# Side-chain replacements in a nanobody against a cyclic nucleotide-binding protein

The target is a cyclic nucleotide-binding domain-containing protein from Chloroflexota.

Target sequence: MVEMMQQLEFTGGLPPHELDKLAAIASEVQFKSGEVIFREGDLGNRVYLIVEGQVALERHVPGRGRAVILTIGPGEICGWSALFSGQWKTSDARAVGPVRTIAIVAQNLLAACEADHDLGYLIMQRVATVIAGRLKSTRLQLLDIFASEPQLARKDA

Starting nanobody, numbered sequentially along the chain: QVQLVESGGGLVQAGGSLRLACIASGRTSIIKRMAWFRQAPGKEREFVAAINRKRGRAYYGESVKGRFTISRDNAKNTVYLQMNRLKPEDTAVYFCAAAGLLFTSMYDLDQYDFWGQGTQVTVSS

Here is the predicted structure of the unmutated complex.
Amino acid sequence: MVEMMQQLEFTGGLPPHELDKLAAIASEVQFKSGEVIFREGDLGNRVYLIVEGQVALERHVPGRGRAVILTIGPGEICGWSALFSGQWKTSDARAVGPVRTIAIVAQNLLAACEADHDLGYLIMQRVATVIAGRLKSTRLQLLDIFASEPQLARKDA
Amino acid sequence: QVQLVESGGGLVQAGGSLRLACIASGRTSIIKRMAWFRQAPGKEREFVAAINRKRGRAYYGESVKGRFTISRDNAKNTVYLQMNRLKPEDTAVYFCAAAGLLFTSMYDLDQYDFWGQGTQVTVSS
């Protein structure tokens, strides 16, 4: 577990003693090609760190149907909305091919962060970076949708 | 303020090899990840390979896995793409890209803030 975490960007920069704490609450979970990891609207309680393979994040997009909004791969995280009280999964997560993950129950991760604020800072800094990237990507994808669907965008200036 | 310059493209026979280089200059300390993307005529730009600056694990698109190798020289702010067993389907303009954030999707074009001009790779049958 620790050796696996050391190879992944999300966890690999953490001090060894913090990696030990994460390893103690983590389990390896595998998904087959096409398998759904979680669905939009689920009250799922796990955060997933990708070890190997690709995961497509999918949503219904007005005027386009169901679309892949983002693909994530090794060292990247999904399901992080579980870290926020009362939050629902905001997209479907589907294994594109075979996927290996490290799964952590969000409540256990929060408890570990509460018990060790140095770990808490490092984890939340990384989560904030993920959120910032998702905000950037969502904003740009919205503009692309308007450009590719003329009836959704104003035709006159 | 980062500039990326690709080199090493050209014409090669199927089954052959090429080595691309991408040199970063300017405020290179802000770079966290470098990647190669490619765009064939009439197609969207697709992910080829990526490598993070500090942690040197390499990542590959499925169509190139086992044939291409990305590597880095941090002292020279350079990444390389060794392309072996080239196929006509590998014909494309190859772009170097750099990102200032980690933990975001390496496959997402929008996460890459800096782009090179591209270098043409043509694989003849």

Every structure and effect described here is computed, and none rests on a binding measurement.

## CDR3 against the target's helix and strand

The first variant, Phe103Ser + Thr104Val, is computed to be strongly unfavorable. In the starting baseline, the nanobody's Phe103 lies against target Glu9, Phe10, Arg126 and Thr129, while Thr104 only grazes the surface. The variant cannot be placed reliably. Losing the ring is a plausible cause, though the replacements are not separated.

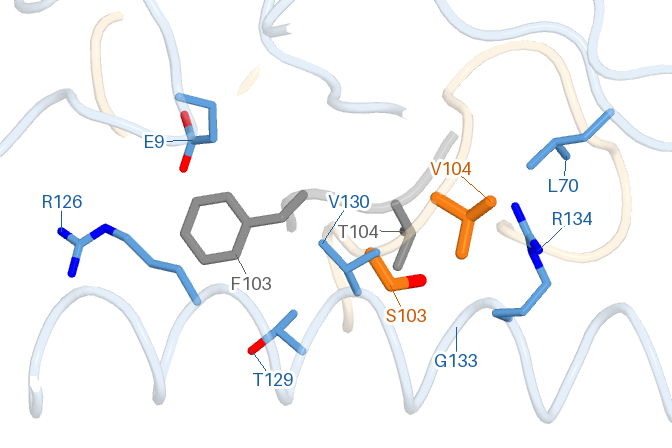
Phe103Ser + Thr104Val near target Glu9, Arg126 and Thr129, with old side chains gray, new ones orange and target residues blue. Dashes in these pictures mark polar contacts in a single prediction; the text goes by what most predictions agree on, which may be fewer bonds.

Ser105Asn + Tyr107Met is predicted to weaken binding greatly. Ser105 touches target Leu70 and hydrogen-bonds to the Thr71 backbone, and Tyr107 covers Gln54 and the strand from Thr71 to Gly73. With both strand contacts altered, no dependable binding mode emerges.

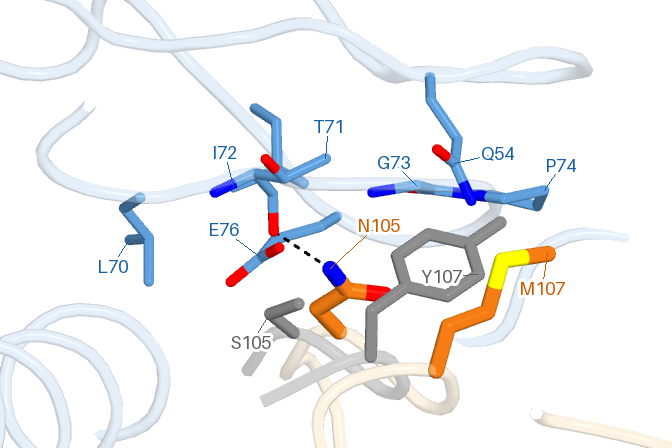
Ser105Asn + Tyr107Met beside target Gln54, Leu70 and Thr71.

With Leu102Ser + Tyr107Trp, the modelled interface deteriorates sharply, leaving the nanobody's position uncertain. Serine offers less surface than Leu102, which rests on target Glu9. Tryptophan keeps position 107 aromatic but may be too bulky.

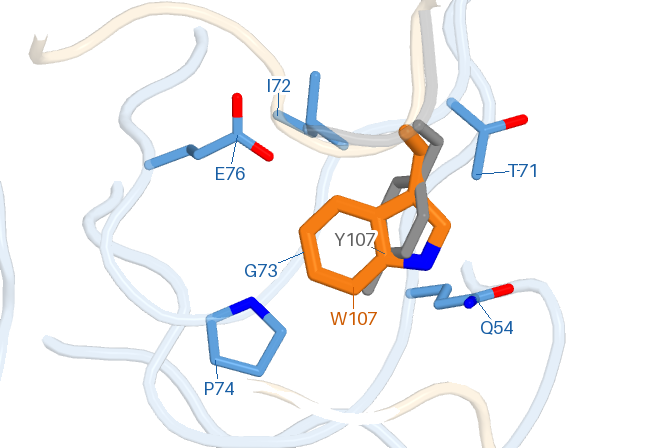
Tyr107Trp near target Gln54, Thr71 and Gly73.

Tyr59Trp + Tyr107Leu is also computed to be highly unfavorable, with no trustworthy complex. It enlarges the CDR2 ring that meets target Pro74 and trades the flat ring at 107 for a branched chain. Either could spoil the fit.

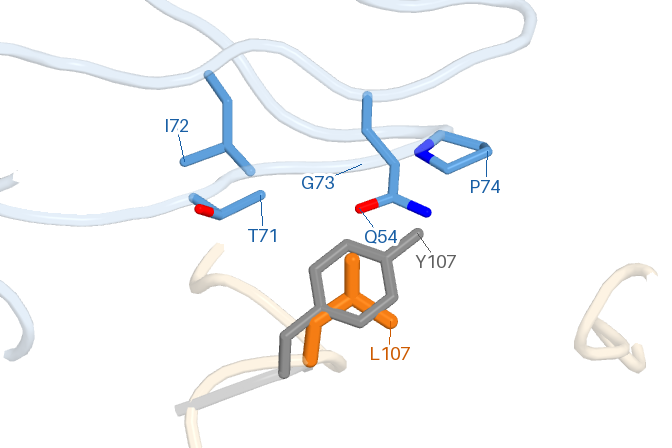
Tyr107Leu beside target Gln54 and Thr71 to Pro74.

## The Glu9 loop and the surrounding contacts

Arg55Lys leaves predicted binding about the same. The nanobody's Arg55 hydrogen-bonds to the backbone of target Gln6 and Gly12 and leans on Glu9 and Gly12. Lysine retains only the Gly12 contact, suggesting that those hydrogen bonds contribute little.

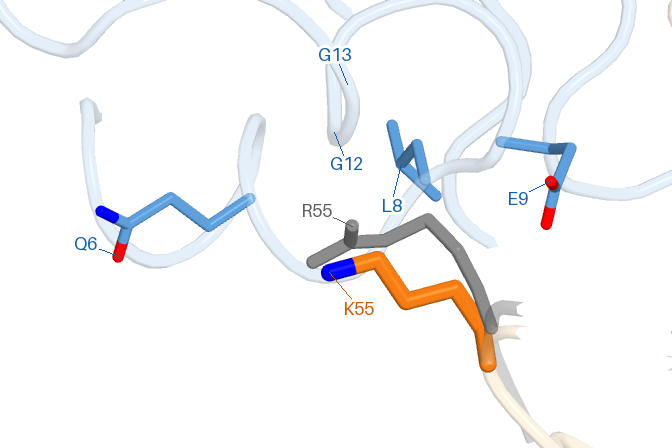
Arg55Lys near target Gln6, Glu9 and Gly12.

The modelled interface deteriorates severely with Tyr59Lys + Leu101Met. Flexible chains replace the ring on target Pro74 and the leucine on Thr129. Flexibility can make binding costlier, but without a reliable structure the cause remains open.

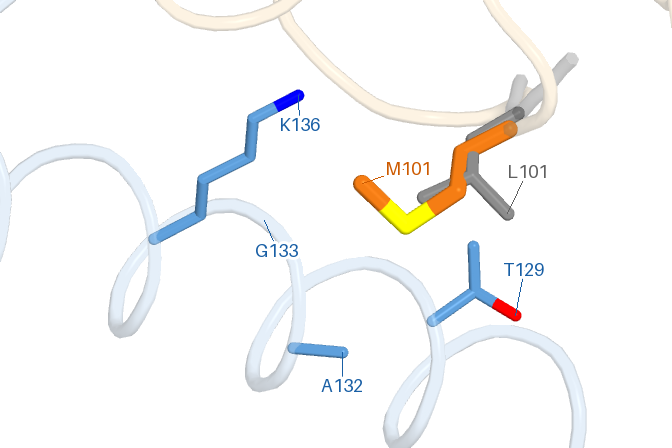
Leu101Met beside target Thr129, Gly133 and Lys136.

Arg55Tyr + Leu102Ile is predicted to weaken binding. Tyr55 trades arginine's contacts for one with target Gly13, while Ile102 still meets Glu9. Around target Glu9, the nanobody's Arg33 gains a salt bridge and Asn52 loses a packing contact. Since lysine is tolerated at 55, the lost positive charge may matter.

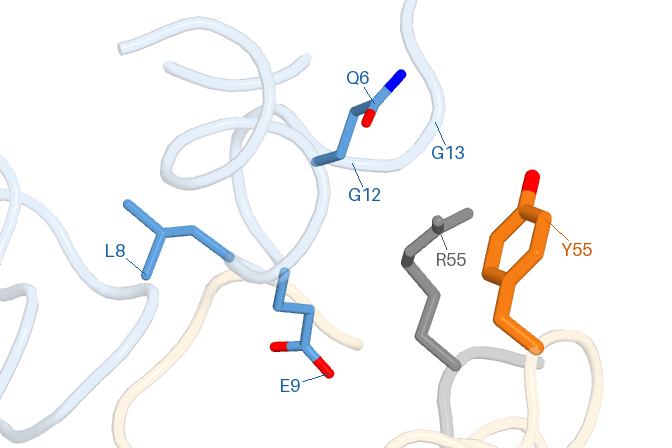
Arg55Tyr near target Glu9, Gly12 and Gly13.

## Target Glu76 and the helix around Ser137

Met106His + Asp110Leu is computed to be unfavorable. His106 keeps methionine's backbone hydrogen bond to target Glu76 and adds one from its side chain. Leu110 spreads across target Ser137, Leu140 and Gln141 but loses the backbone bond to Lys136. More contact does not help here, perhaps because this site prefers a polar residue.

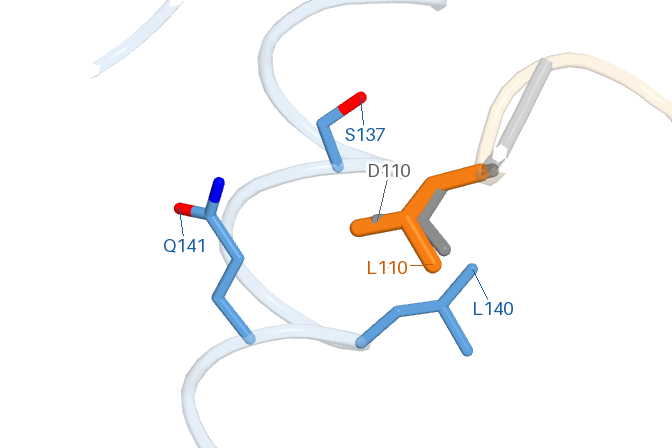
Asp110Leu against target Ser137, Leu140 and Gln141.

Met106Arg is predicted to strengthen binding and becomes the baseline. Arginine preserves the backbone bond to target Glu76, forms salt bridges with Glu9 and Glu76, and hydrogen-bonds to the Pro74 backbone. Its long, positive side chain appears well suited to linking two acids. Nearby, the nanobody's Arg33 gains a salt bridge to target Glu9, while Arg55 loses some loop contacts.

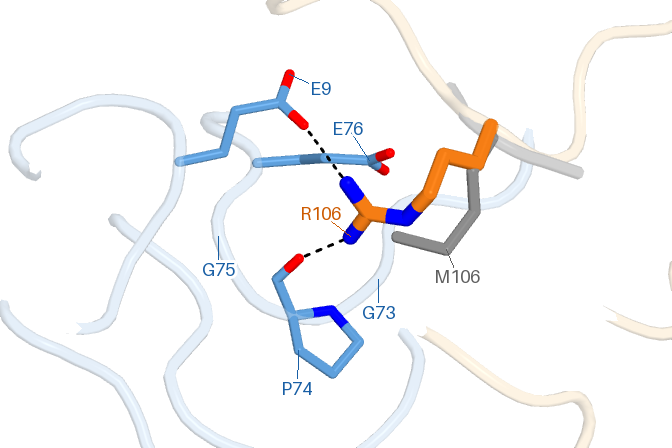
Met106Arg among target Glu9, Pro74 and Glu76.

With Arg57Ser + Asp110Gln, the modelled interface improves, and both replacements are carried forward. Ser57 gives up arginine's contacts with target Gln7, while the nanobody's Tyr59 gains hydrogen bonds to the Gln7 and Glu9 backbone. Gln110 keeps the contacts with target Lys136 and Leu140 and still touches Ser137, though without aspartate's hydrogen bond to it. The smaller serine may make room for Tyr59, but neither replacement can be credited alone.

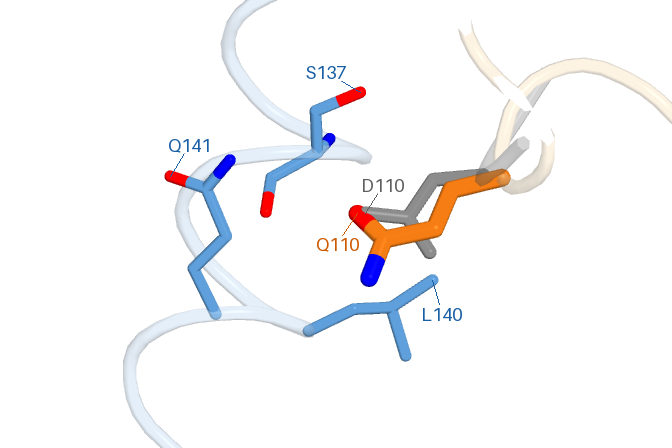
Asp110Gln beside target Ser137 and Leu140.

Leu102Arg + Arg106Lys makes no appreciable predicted difference and is not kept. Lys106 still bridges to target Glu76 but no longer to Glu9. Arg102 forms that salt bridge instead, where leucine made only glancing contact, yet sits near the like charge of target Arg126. Gains and losses may cancel.

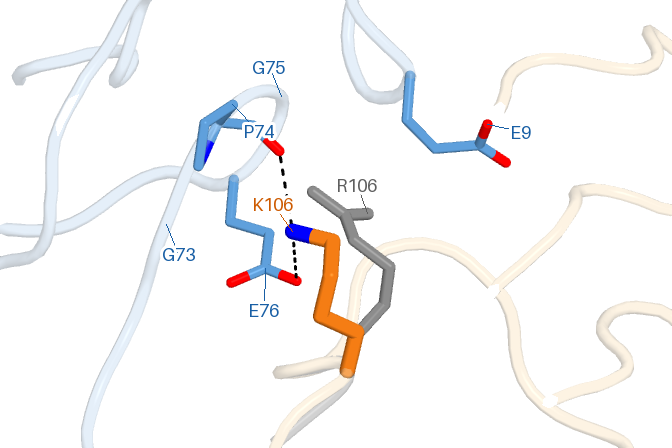
Arg106Lys near target Glu9, Pro74 and Glu76.

## The Leu70 to Glu76 strand and its neighbors

Tyr59Phe + Ser105Gln is computed to be very unfavorable and yields no credible placement. Phenylalanine lacks the hydroxyl with which Tyr59 can bond to the target's Gln7 and Glu9 backbone. Glutamine may be too long to reproduce serine's bond to target Thr71.

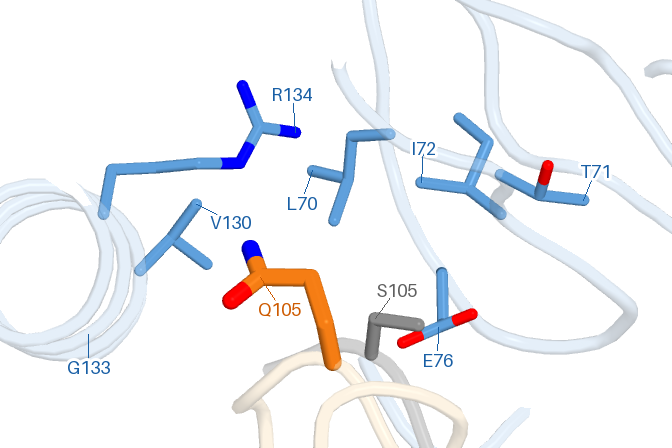
Ser105Gln near target Leu70, Thr71 and Ile72.

Arg106Leu is predicted to weaken binding substantially. The backbone bond to target Glu76 survives, but both salt bridges and the bond to Pro74 disappear. This single replacement is good evidence that the acidic site favors a positive side chain over a hydrophobic one.

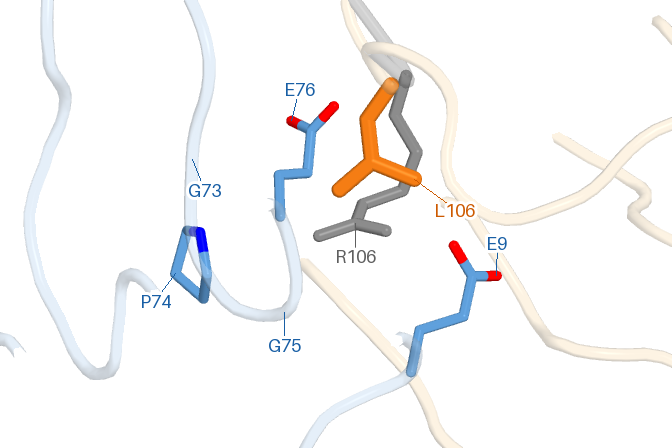
Arg106Leu between target Glu9 and Glu76.

Ser57Ala + Phe103Asn makes the modelled interface deteriorate markedly. Ala57 makes no lasting contact, but serine made very little. Asn103 touches target Phe10 and bonds through its backbone to Glu9, yet loses the ring's contacts with Arg126 and Thr129. Position 103 probably needs to span both loop and helix.

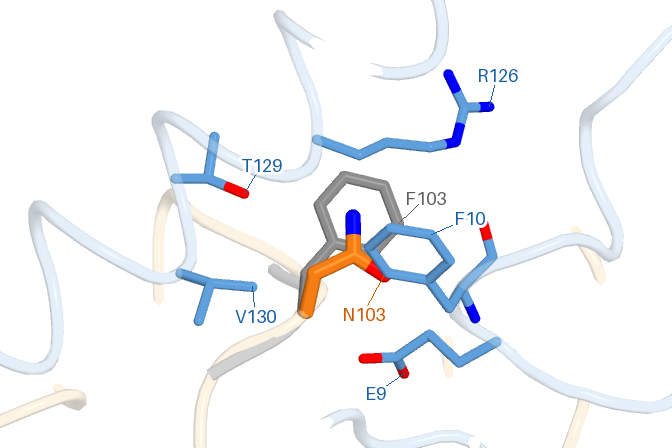
Phe103Asn near target Phe10, Arg126 and Thr129.

For Ser105Leu + Tyr107Arg, the computed effect is strongly unfavorable. Leu105 contacts target Leu70, Ile72 and Arg134 but cannot make serine's hydrogen bond to Thr71. Arg107 only brushes target Gln54 and Thr71. The added hydrophobic contact apparently cannot offset these losses.

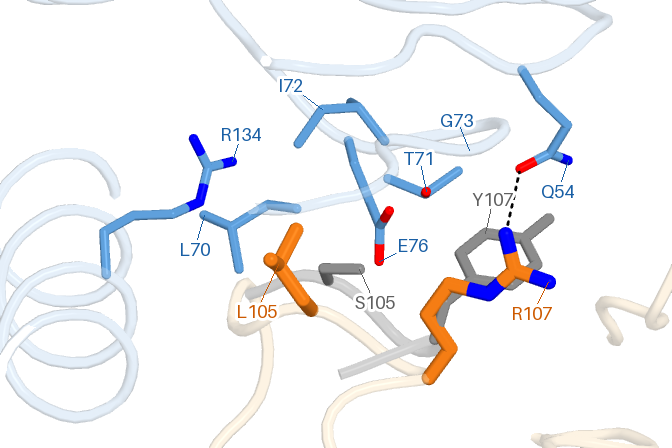
Ser105Leu + Tyr107Arg near target Gln54, Leu70, Thr71 and Arg134.

Ser57Thr + Ser105Gly is predicted to weaken binding. Thr57 remains peripheral. Gly105 gains a backbone bond to target Glu76 but loses Leu70 and Thr71, and the nanobody's Arg106 loses its Glu76 salt bridge. Serine may therefore help position its neighbor.

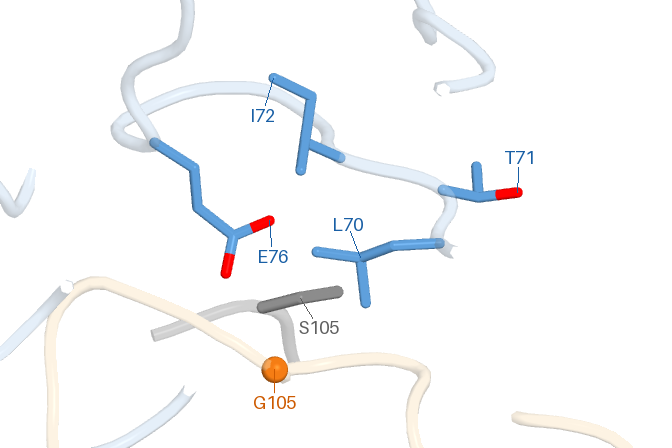
Ser105Gly beside target Leu70, Thr71 and Glu76.

The modelled interface deteriorates with Tyr59His + Tyr107Phe. His59 retains only target Pro74, giving up the hydrogen bonds to the Gln7 and Glu9 backbone. Phe107 keeps target Gln54 and Thr71 but loses Gly73. Rings alone seem insufficient in at least one of these positions.

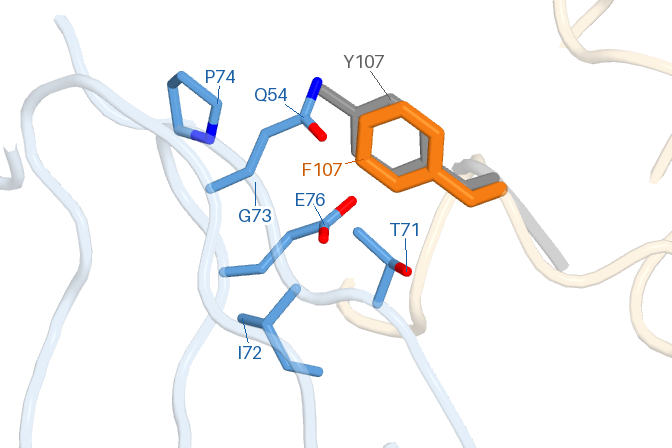
Tyr107Phe near target Gln54, Thr71 and Gly73.

## The helix from Arg126 to Leu140

Phe103Tyr + Gln110Asn is computed to be favorable and becomes the baseline. Tyr103 keeps phenylalanine's contacts, adds a hydrogen bond to target Arg126, and bonds through its backbone to Glu9. Asn110 stays against target Ser137 and Leu140, exchanging the backbone bond to Lys136 for a bond to Ser137, which the nanobody's Gln111 loses. Either replacement, or both, could supply the gain.

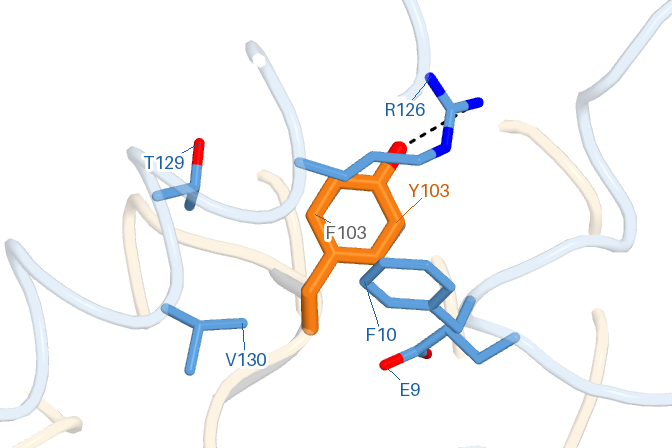
Phe103Tyr among target Glu9, Phe10, Arg126 and Thr129.

## What the target favors

The best design carries Arg57Ser + Phe103Tyr + Met106Arg + Asp110Asn. Its interface is modelled with confidence, and it is predicted to bind far better than the starting nanobody.

Final sequence: QVQLVESGGGLVQAGGSLRLACIASGRTSIIKRMAWFRQAPGKEREFVAAINRKRGSAYYGESVKGRFTISRDNAKNTVYLQMNRLKPEDTAVYFCAAAGLLYTSRYDLNQYDFWGQGTQVTVSS

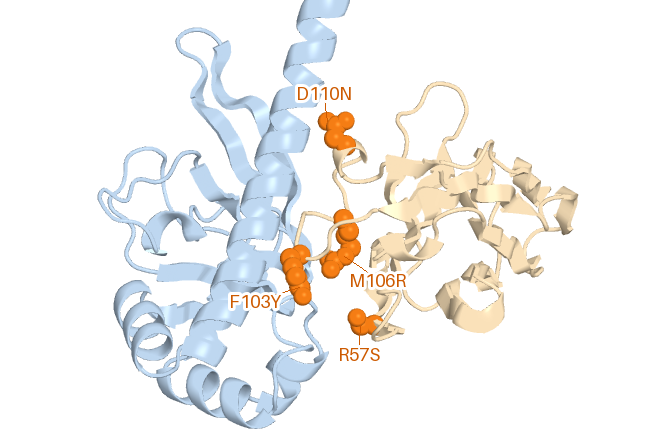
The final complex, with the target pale blue, the nanobody pale orange and side chains that differ from the start as orange spheres.

The predictions most clearly favor a long, positive side chain at nanobody position 106, where arginine reaches target Glu9 and Glu76. They also favor an aromatic ring at 103, spanning the target's Glu9 loop and the helix at Arg126 and Thr129. The best design has tyrosine there, a small serine at 57 and a neutral amide at 110, although these choices come only from paired replacements.

The models likewise support keeping Ser105 and Tyr107 on the target's strand and Tyr59 against its Glu9 loop and Pro74. Every variant altering them fares worse, though each also changes a second position. The nanobody's Leu101, Asp108, Gln111 and Asp113 complete the helix contacts, and position 55 accepts arginine or lysine.

The predictions argue against leucine at 106, small side chains at 103, and hydrophobic bulk that comes at the cost of a hydrogen bond at 105 or 110.